# Reshaping a nanobody against a Parabacteroides WGR domain protein

The starting design is a 126-residue nanobody (VHH) set against a WGR domain-containing protein from Parabacteroides, possibly just one domain of it.

Target sequence: MKKKFVIRKIMIGRESLYLYKGEYGNTFGYGINQVYEIKQFDAKEEAESIISQLGDGMYEIVEVYIK

Starting nanobody: QVQLQESGGGLVQAGGSLRLSCAASGNIRKVYDMGWYRQAPGKERELVASIDDGGSTNYADSVKGRFTISRDNAKNTVYLQMNSLKPEDTAVYYCAAIIRLRGSVSNTPGAARLYWGQGTQVTVSS

Co-folded model of the target and the binder:
């Protein structure tokens, strides 16, 4: 099990979205069906840096454990 | 620093209409999502409707076709038009908003937060 960090967007009245990998930039999608497409960071500081580049919104950094 | 103030609640007969308003005030840089939740006695708080800053809306199934959410971004205000009211709509209605305050250093984790209003009672008599 490896500890990773992921970024999710908190929204009102809708499920949270996760930041995905993308060839043409970062996109948000549901995590439950596409977990291997979610952008994963080894360090929290990397995720924090990415959040500073995203559009305005409510974001969280979430610890996840991946085999 | 930020206050959400609901208004427009009250007592109404079944089949009637009410319009709720919620104004966000304070040291606000931007309001993103806004929405309405409700809580009836003995029940959990549930989503009624939400609207993002681009105008995209979402509704609970129980209110679709009867309730309409809208917003006025210049006033940082969200509205809920409630038509064809039923006794089952009786609840305390809460405004919610995701808000970024002025004076934030940058767009960092936690720069925007979820805020709640105090609630307004809606009672629908049969």
């Amino acid at each position: 099990m490896k500890k990773k960090f992921v970024i999710r967007k908190i929204m009102i009245g809708r499920e949270s979205l996760y930041l995905y990998k993308g060839e043409y930039g970062n996109t948000f999608g549901y995590g439950i069906n596409q977990v291997y497409e979610i952008k994963q960071f080894d360090a929290k500081e990397e995720a924090e840096s990415i959040i500073s580049q995203l559009g305005d919104g409510m974001y969280e950094i979430v610890e996840v454990y991946i085999k | 620093q930020v206050q959400l103030q609901e208004s427009g609640g009250g007592l109404v007969q079944a089949g009637g209409s009410l319009r709720l308003s919620c104004a966000a005030s304070g040291n606000i840089r931007k309001v993103y999502d806004m929405g309405w939740y409700r809580q009836a006695p003995g029940k959990e708080r549930e989503l009624v409707a939400s609207i993002d800053d681009g105008g995209s809306t979402n509704y609970a199934d129980s209110v679709k076709g009867r309730f309409t959410i809208s917003r006025d971004n210049a006033k940082n205000t969200v509205y809920l038009q409630m038509n064809s009211l039923k006794p089952e709509d009786t609840a305390v209605y809460y405004c919610a908003a995701i808000i970024r305050l002025r004076g934030s250093v940058s767009n960092t984790p936690g720069a925007a937060r979820l805020y709640w209003g105090q609630g307004t009672q809606v009672t629908v008599s049969s």

The nanobody gathers around the target's Met11–Arg14 loop, hydrogen-bonding to its backbone through Asp33, Ser50 and Asn58. CDR3 also covers the target's Met58, Asp56 and helical Ile51. Numbering is sequential along each chain, without an antibody scheme. All structures and binding outcomes here are computer predictions, not measurements.

## S50T

The binder's Ser50, in CDR2, touches the target's Ile12 and hydrogen-bonds to its backbone. What does S50T do to binding?

Predicted binding becomes far weaker, and the variant finds no reliable pose. There may be no room for threonine's extra methyl.

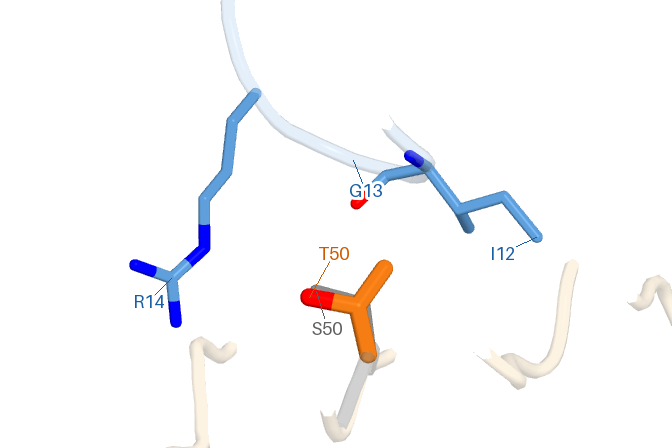
S50T overlaid on the earlier pose near the target's Ile12, Gly13 and Arg14, with the old side chain gray, the new one orange and target residues blue. In every panel, a dashed line is a polar contact in that particular model; the text counts only contacts that most of the models share.

## D33A

The binder's Asp33, in CDR1, also touches the target's Ile12 and bonds to its backbone. Is D33A worth making?

Probably not: predicted binding falls sharply, with no dependable pose. Alanine's side chain cannot hydrogen-bond, so an anchor is likely lost.

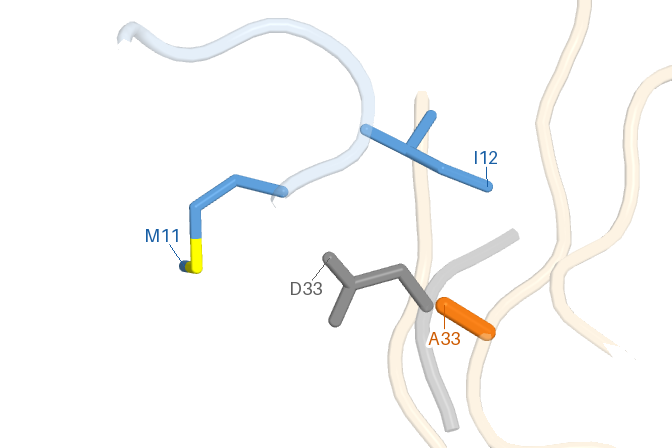
D33A beside the target's Met11 and Ile12.

## D52L

The binder's Asp52, in CDR2, has no lasting target contact. Does D52L improve recognition?

Yes, predicted recognition improves, and this variant becomes the running best. Leu52 rests against the target's Met11 and Arg14. The binder's Asn58 gains contact with Arg14, while Ser56 loses its backbone bond there. Leucine probably suits the nonpolar surfaces of methionine and the arginine stem.

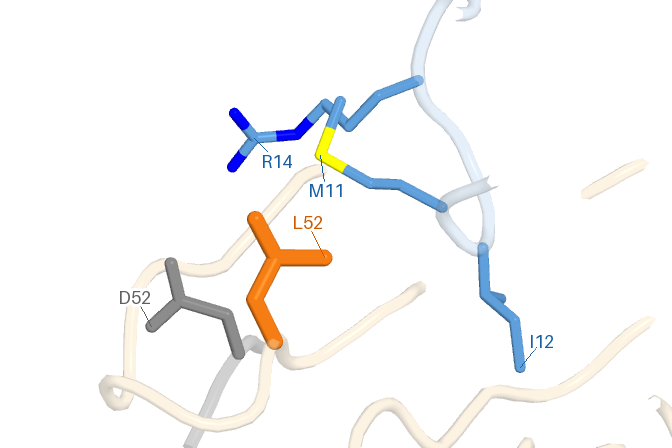
D52L with the target's Met11, Ile12 and Arg14.

## K30R

The binder's Lys30, in CDR1, forms a salt bridge with the target's Asp56. Should we expect K30R to help?

No, expect little change, so lysine stays. Arg30 keeps the positive charge but only grazes Asp56, suggesting that this bridge contributes little.

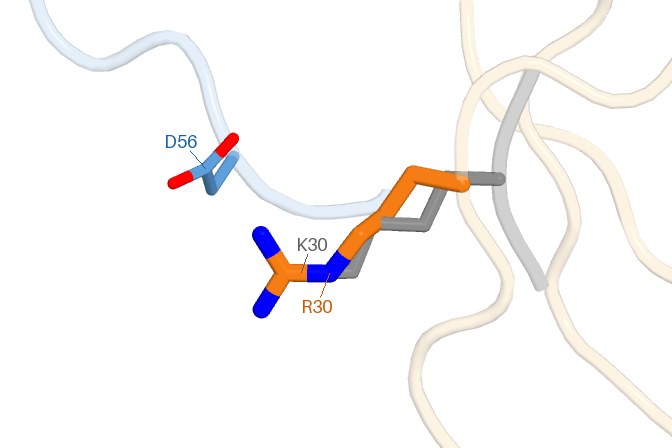
K30R near the target's Asp56.

## L52F

The binder's Leu52 lies against the target's Met11 and Arg14. In the model, does L52F tighten or loosen the complex?

It loosens the modelled complex, so leucine stays. Phe52 touches the same residues, but the binder's Asn58 loses its packing against Arg14. The rigid ring may fit less well.

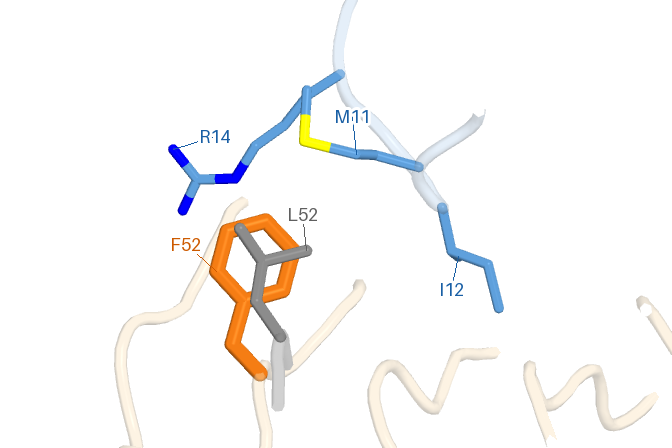
L52F with the target's Met11, Ile12 and Arg14.

## Y32L

The binder's Tyr32, in CDR1, leans on the target's Asp56. How does Y32L affect binding?

Predicted binding strengthens, giving a new running best. Leu32 touches the target's Asp56 and Gly57. The binder's Asn107 now meets the target's Ile51 and bonds to the backbone of Leu54 and Gly55. Perhaps the smaller side chain lets CDR3 settle closer.

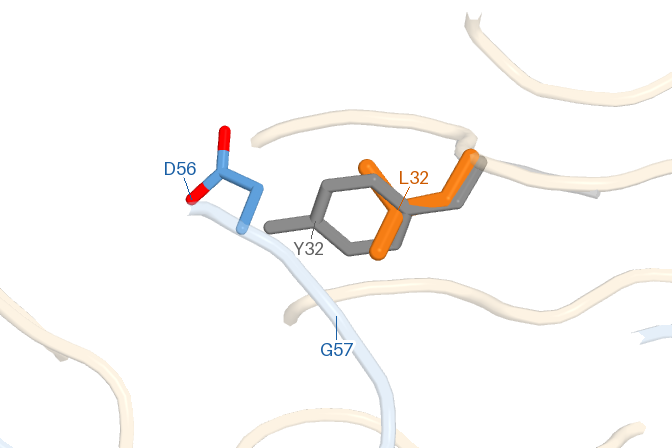
Y32L beside the target's Asp56 and Gly57.

## S106R and N107P

In CDR3, Ser106 touches the target's Ser52. Its neighbour Asn107 touches the target's Ile51, Asp56 and Tyr59 and bonds to the Leu54 and Gly55 backbone. Are S106R and N107P worthwhile?

Not for binding: little change is predicted, and neither is kept. Arg106 has no stable contact, Pro107 merely brushes the target's Ser52 and Leu54, and the binder's Pro109 leaves the target's Glu48. The lost contacts seem dispensable, which weakens the Asn107 explanation for Y32L.

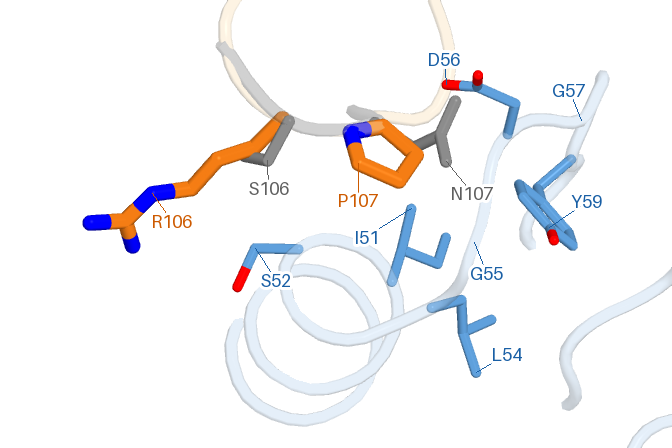
S106R and N107P near the target's Ile51, Ser52, Leu54–Gly57 and Tyr59.

## L52E and I98F

The binder's Leu52 meets the target's Met11 and Arg14, while Ile98, in CDR3, covers Met11, Ile12 and Met58. Do L52E and I98F improve recognition?

No, predicted recognition worsens greatly, and both are dropped. Glu52 keeps Met11 and forms a salt bridge with Arg14, and Phe98 adds the target's Ile10. However, the binder loses Asp33's backbone bond, Pro109's contact with Glu48 and Ala112's with Met58. Either substitution could be disturbing the fit.

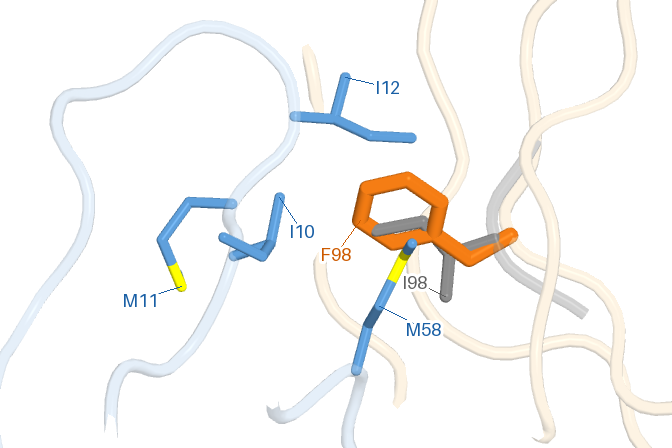
I98F among the target's Ile10, Met11, Ile12 and Met58.

## T57R and L114Y

The backbone of the binder's Thr57, in CDR2, bonds to the target's Arg14, and Leu114, in CDR3, covers Ile12 and Met58. Would T57R with L114Y improve the binder?

No meaningful change is expected, and neither is retained. Arg57 scarcely reaches Arg14, while Tyr114 keeps leucine's partners. The binder's Tyr37 gains a bond to the target's Gly13 backbone, and Ile98 reaches Ile10. Gains and losses may cancel.

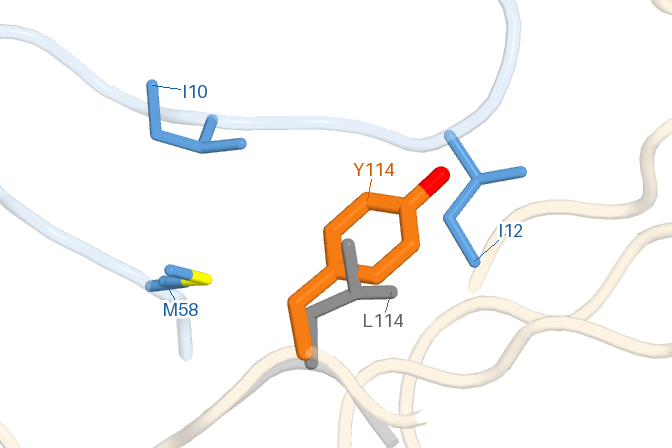
L114Y with the target's Ile10, Ile12 and Met58.

## D33I and G35D

In CDR1, Asp33 bonds to the target's Ile12 backbone and Gly35 just brushes that residue. Do D33I and G35D tighten or loosen the complex?

The modelled complex loosens greatly, with no trustworthy pose, and both are discarded. Losing the hydrogen bond could be enough, though a new charge beside nonpolar Ile12 may also hurt.

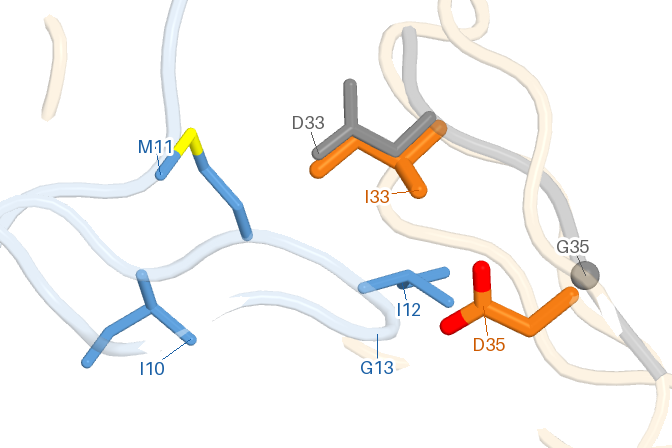
D33I and G35D overlaid on the earlier pose, near the target's Ile10–Gly13.

## I98V

The binder's Ile98 sits against the target's Met11, Ile12 and Met58. What consequence does I98V have?

Predicted binding weakens, so isoleucine stays. Val98 keeps Ile12 and Met58 but misses Met11. One carbon shorter, it probably underfills the space.

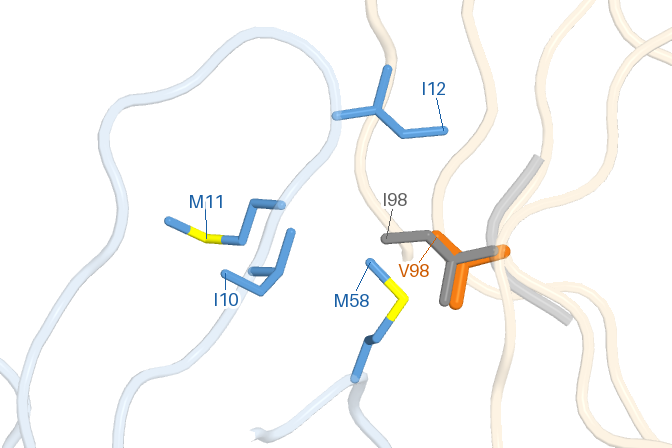
I98V among the target's Ile10, Met11, Ile12 and Met58.

## K30R alongside Leu32

The binder's Lys30 still pairs with the target's Asp56. Is K30R worth making now that Leu32 is present?

Not for binding: predictions stay about level, and lysine remains. This time Arg30 keeps the salt bridge, so the two side chains appear interchangeable.

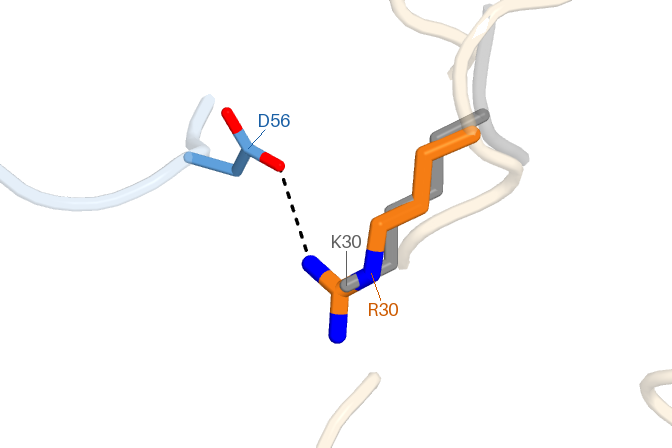
K30R beside the target's Asp56.

## L52D and S104T

The binder's Leu52 touches the target's Met11 and Arg14, while Ser104, in CDR3, has no consistent partner. Do L52D and S104T improve recognition?

No, predicted recognition worsens, and neither is kept. Neither new residue holds a contact. The binder's Asn58 loses its packing on Arg14, although Tyr37 bonds to the target's Gly13 backbone. Removing leucine is the likelier cause, mirroring D52L.

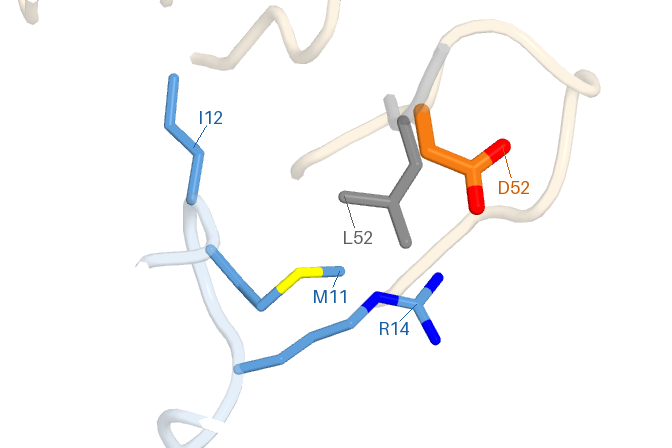
L52D with the target's Met11, Ile12 and Arg14.

## L32Y and S104V

The binder's Leu32 touches the target's Asp56 and Gly57, and Ser104 has no steady partner. Should L32Y with S104V improve the binder?

No, expect a decline, so the running best stands. Tyr32 touches both residues and Val104 stays unengaged, but the binder's Arg100 loses its salt bridge to Asp56. Restoring tyrosine probably accounts for the drop, given the earlier Y32L result.

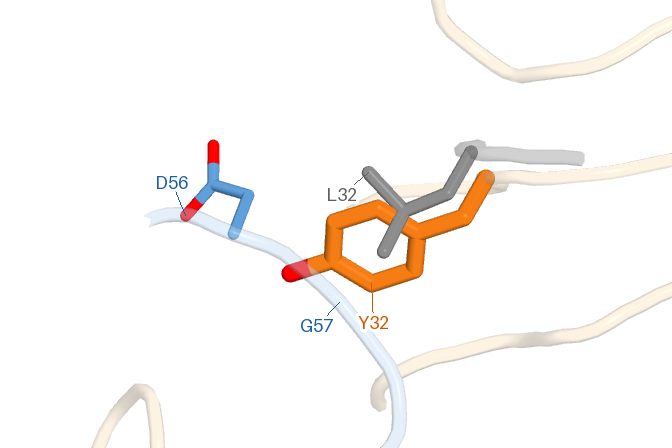
L32Y beside the target's Asp56 and Gly57.

## I98M

The binder's Ile98 nestles among the target's Met11, Ile12 and Met58. Does I98M tighten or loosen the complex?

The modelled complex loosens, and isoleucine remains. Met98 keeps those partners and adds the target's Ile10, so the contacts do not explain the decline. Isoleucine's compact, branched shape may matter more than reach.

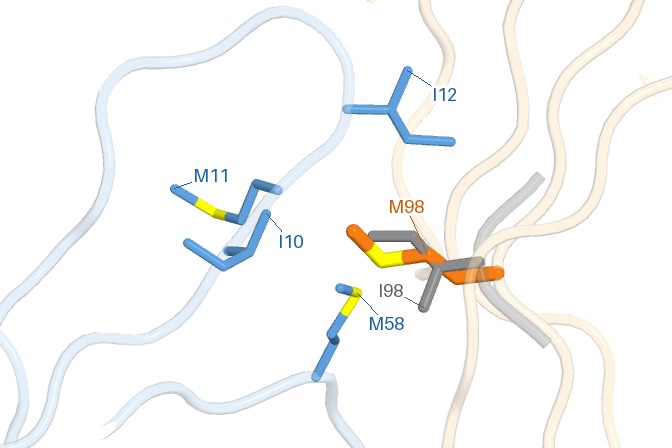
I98M among the target's Ile10, Met11, Ile12 and Met58.

## K30H and A112W

The binder's Lys30 pairs with the target's Asp56, and Ala112, in CDR3, touches Met58. What do K30H and A112W do to binding?

Predicted binding hardly changes, and neither is adopted. His30 only skims Asp56, while Trp112 spreads over the target's Asp56, Gly57 and Met58 and bonds to the Gly57 backbone. The binder's Tyr37 gains a bond to Gly13, but Thr57 and Asn58 lose contacts with Arg14, and Arg100 loses its salt bridge. These changes may offset each other.

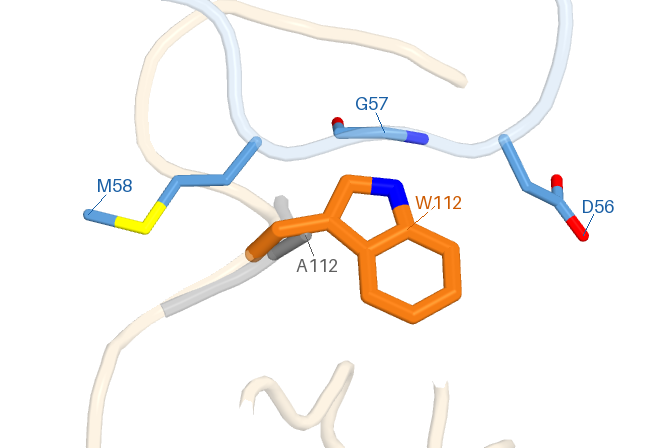
A112W with the target's Asp56, Gly57 and Met58.

## D33E and T57I

The binder's Asp33 bonds to the target's Ile12 backbone, and Thr57 bonds through its own backbone to Arg14. Are D33E and T57I worth making?

Probably not: predicted binding drops steeply, and both are rejected. Glu33 keeps aspartate's contacts, but Ile57 hardly touches Arg14, and the binder's Asn58 loses its packing there. The longer glutamate may shift the target's loop, though T57I could also be responsible.

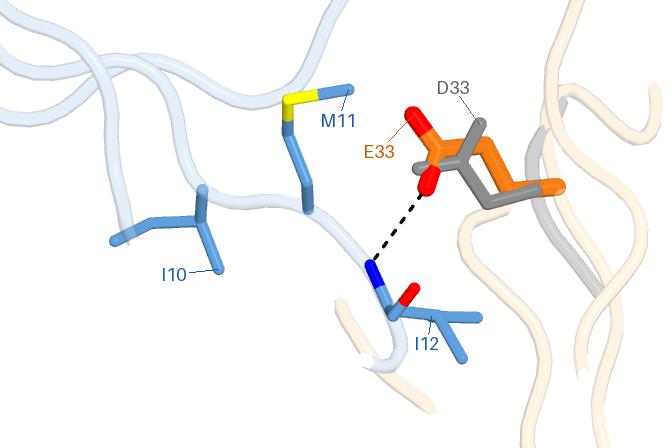
D33E near the target's Ile10, Met11 and Ile12.

## T108S and L114W

In CDR3, Thr108 grazes the target's Ile51, and Leu114 covers Ile12 and Met58. Do T108S and L114W improve recognition?

Yes, predicted recognition improves, and both are carried forward. Ser108 still only grazes Ile51, while Trp114 keeps leucine's partners and adds the target's Ile10. The broad ring plausibly covers more of this hydrophobic patch, but neither substitution is tested alone.

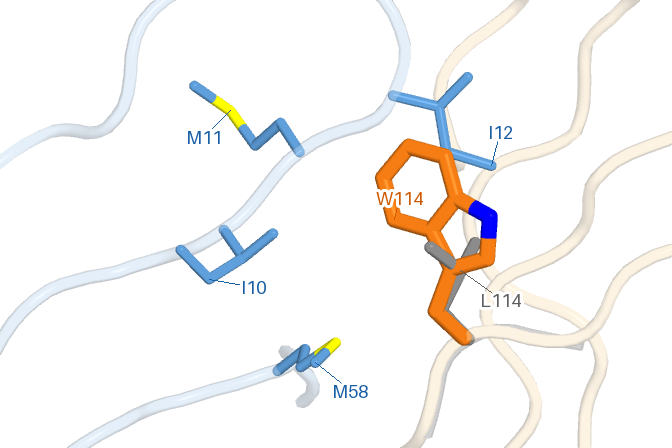
L114W with the target's Ile10, Met11, Ile12 and Met58.

## The resulting design

The best design overall carries Y32L, D52L, T108S and L114W. It is predicted to bind far better than the starting design, with moderate confidence in the modelled interface.

Final nanobody: QVQLQESGGGLVQAGGSLRLSCAASGNIRKVLDMGWYRQAPGKERELVASILDGGSTNYADSVKGRFTISRDNAKNTVYLQMNSLKPEDTAVYYCAAIIRLRGSVSNSPGAARWYWGQGTQVTVSS

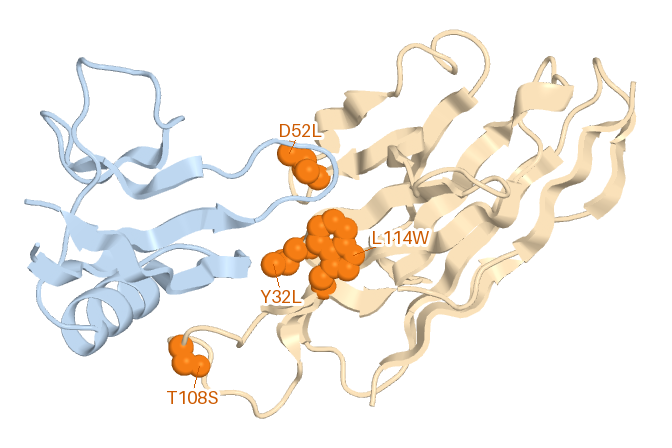
The final complex, with the target pale blue, the binder pale orange and side chains that differ from the start as orange spheres.

## What this target wants

The predictions favor short polar side chains, the binder's Asp33 and Ser50, bonding to the target's Ile12 backbone. Around this anchor they favor well-fitted hydrophobic ones: Leu52 against the target's Met11 and Arg14, Leu32 beside Asp56 and Gly57, and Ile98 over Met11, Ile12 and Met58. A broad aromatic at binder position 114 looks useful for reaching Ile10, although Trp114's gain comes paired with Ser108 and a tyrosine variant shows none. Binder positions 30, 106, 107 and 112 seem more tolerant.

The predictions argue against replacing Asp33 or Ser50, putting aspartate or phenylalanine at binder position 52, or exchanging Ile98 for a shorter or longer side chain. They favor shape and fit around the target's Met11–Arg14 loop over simply adding contacts or charge pairs.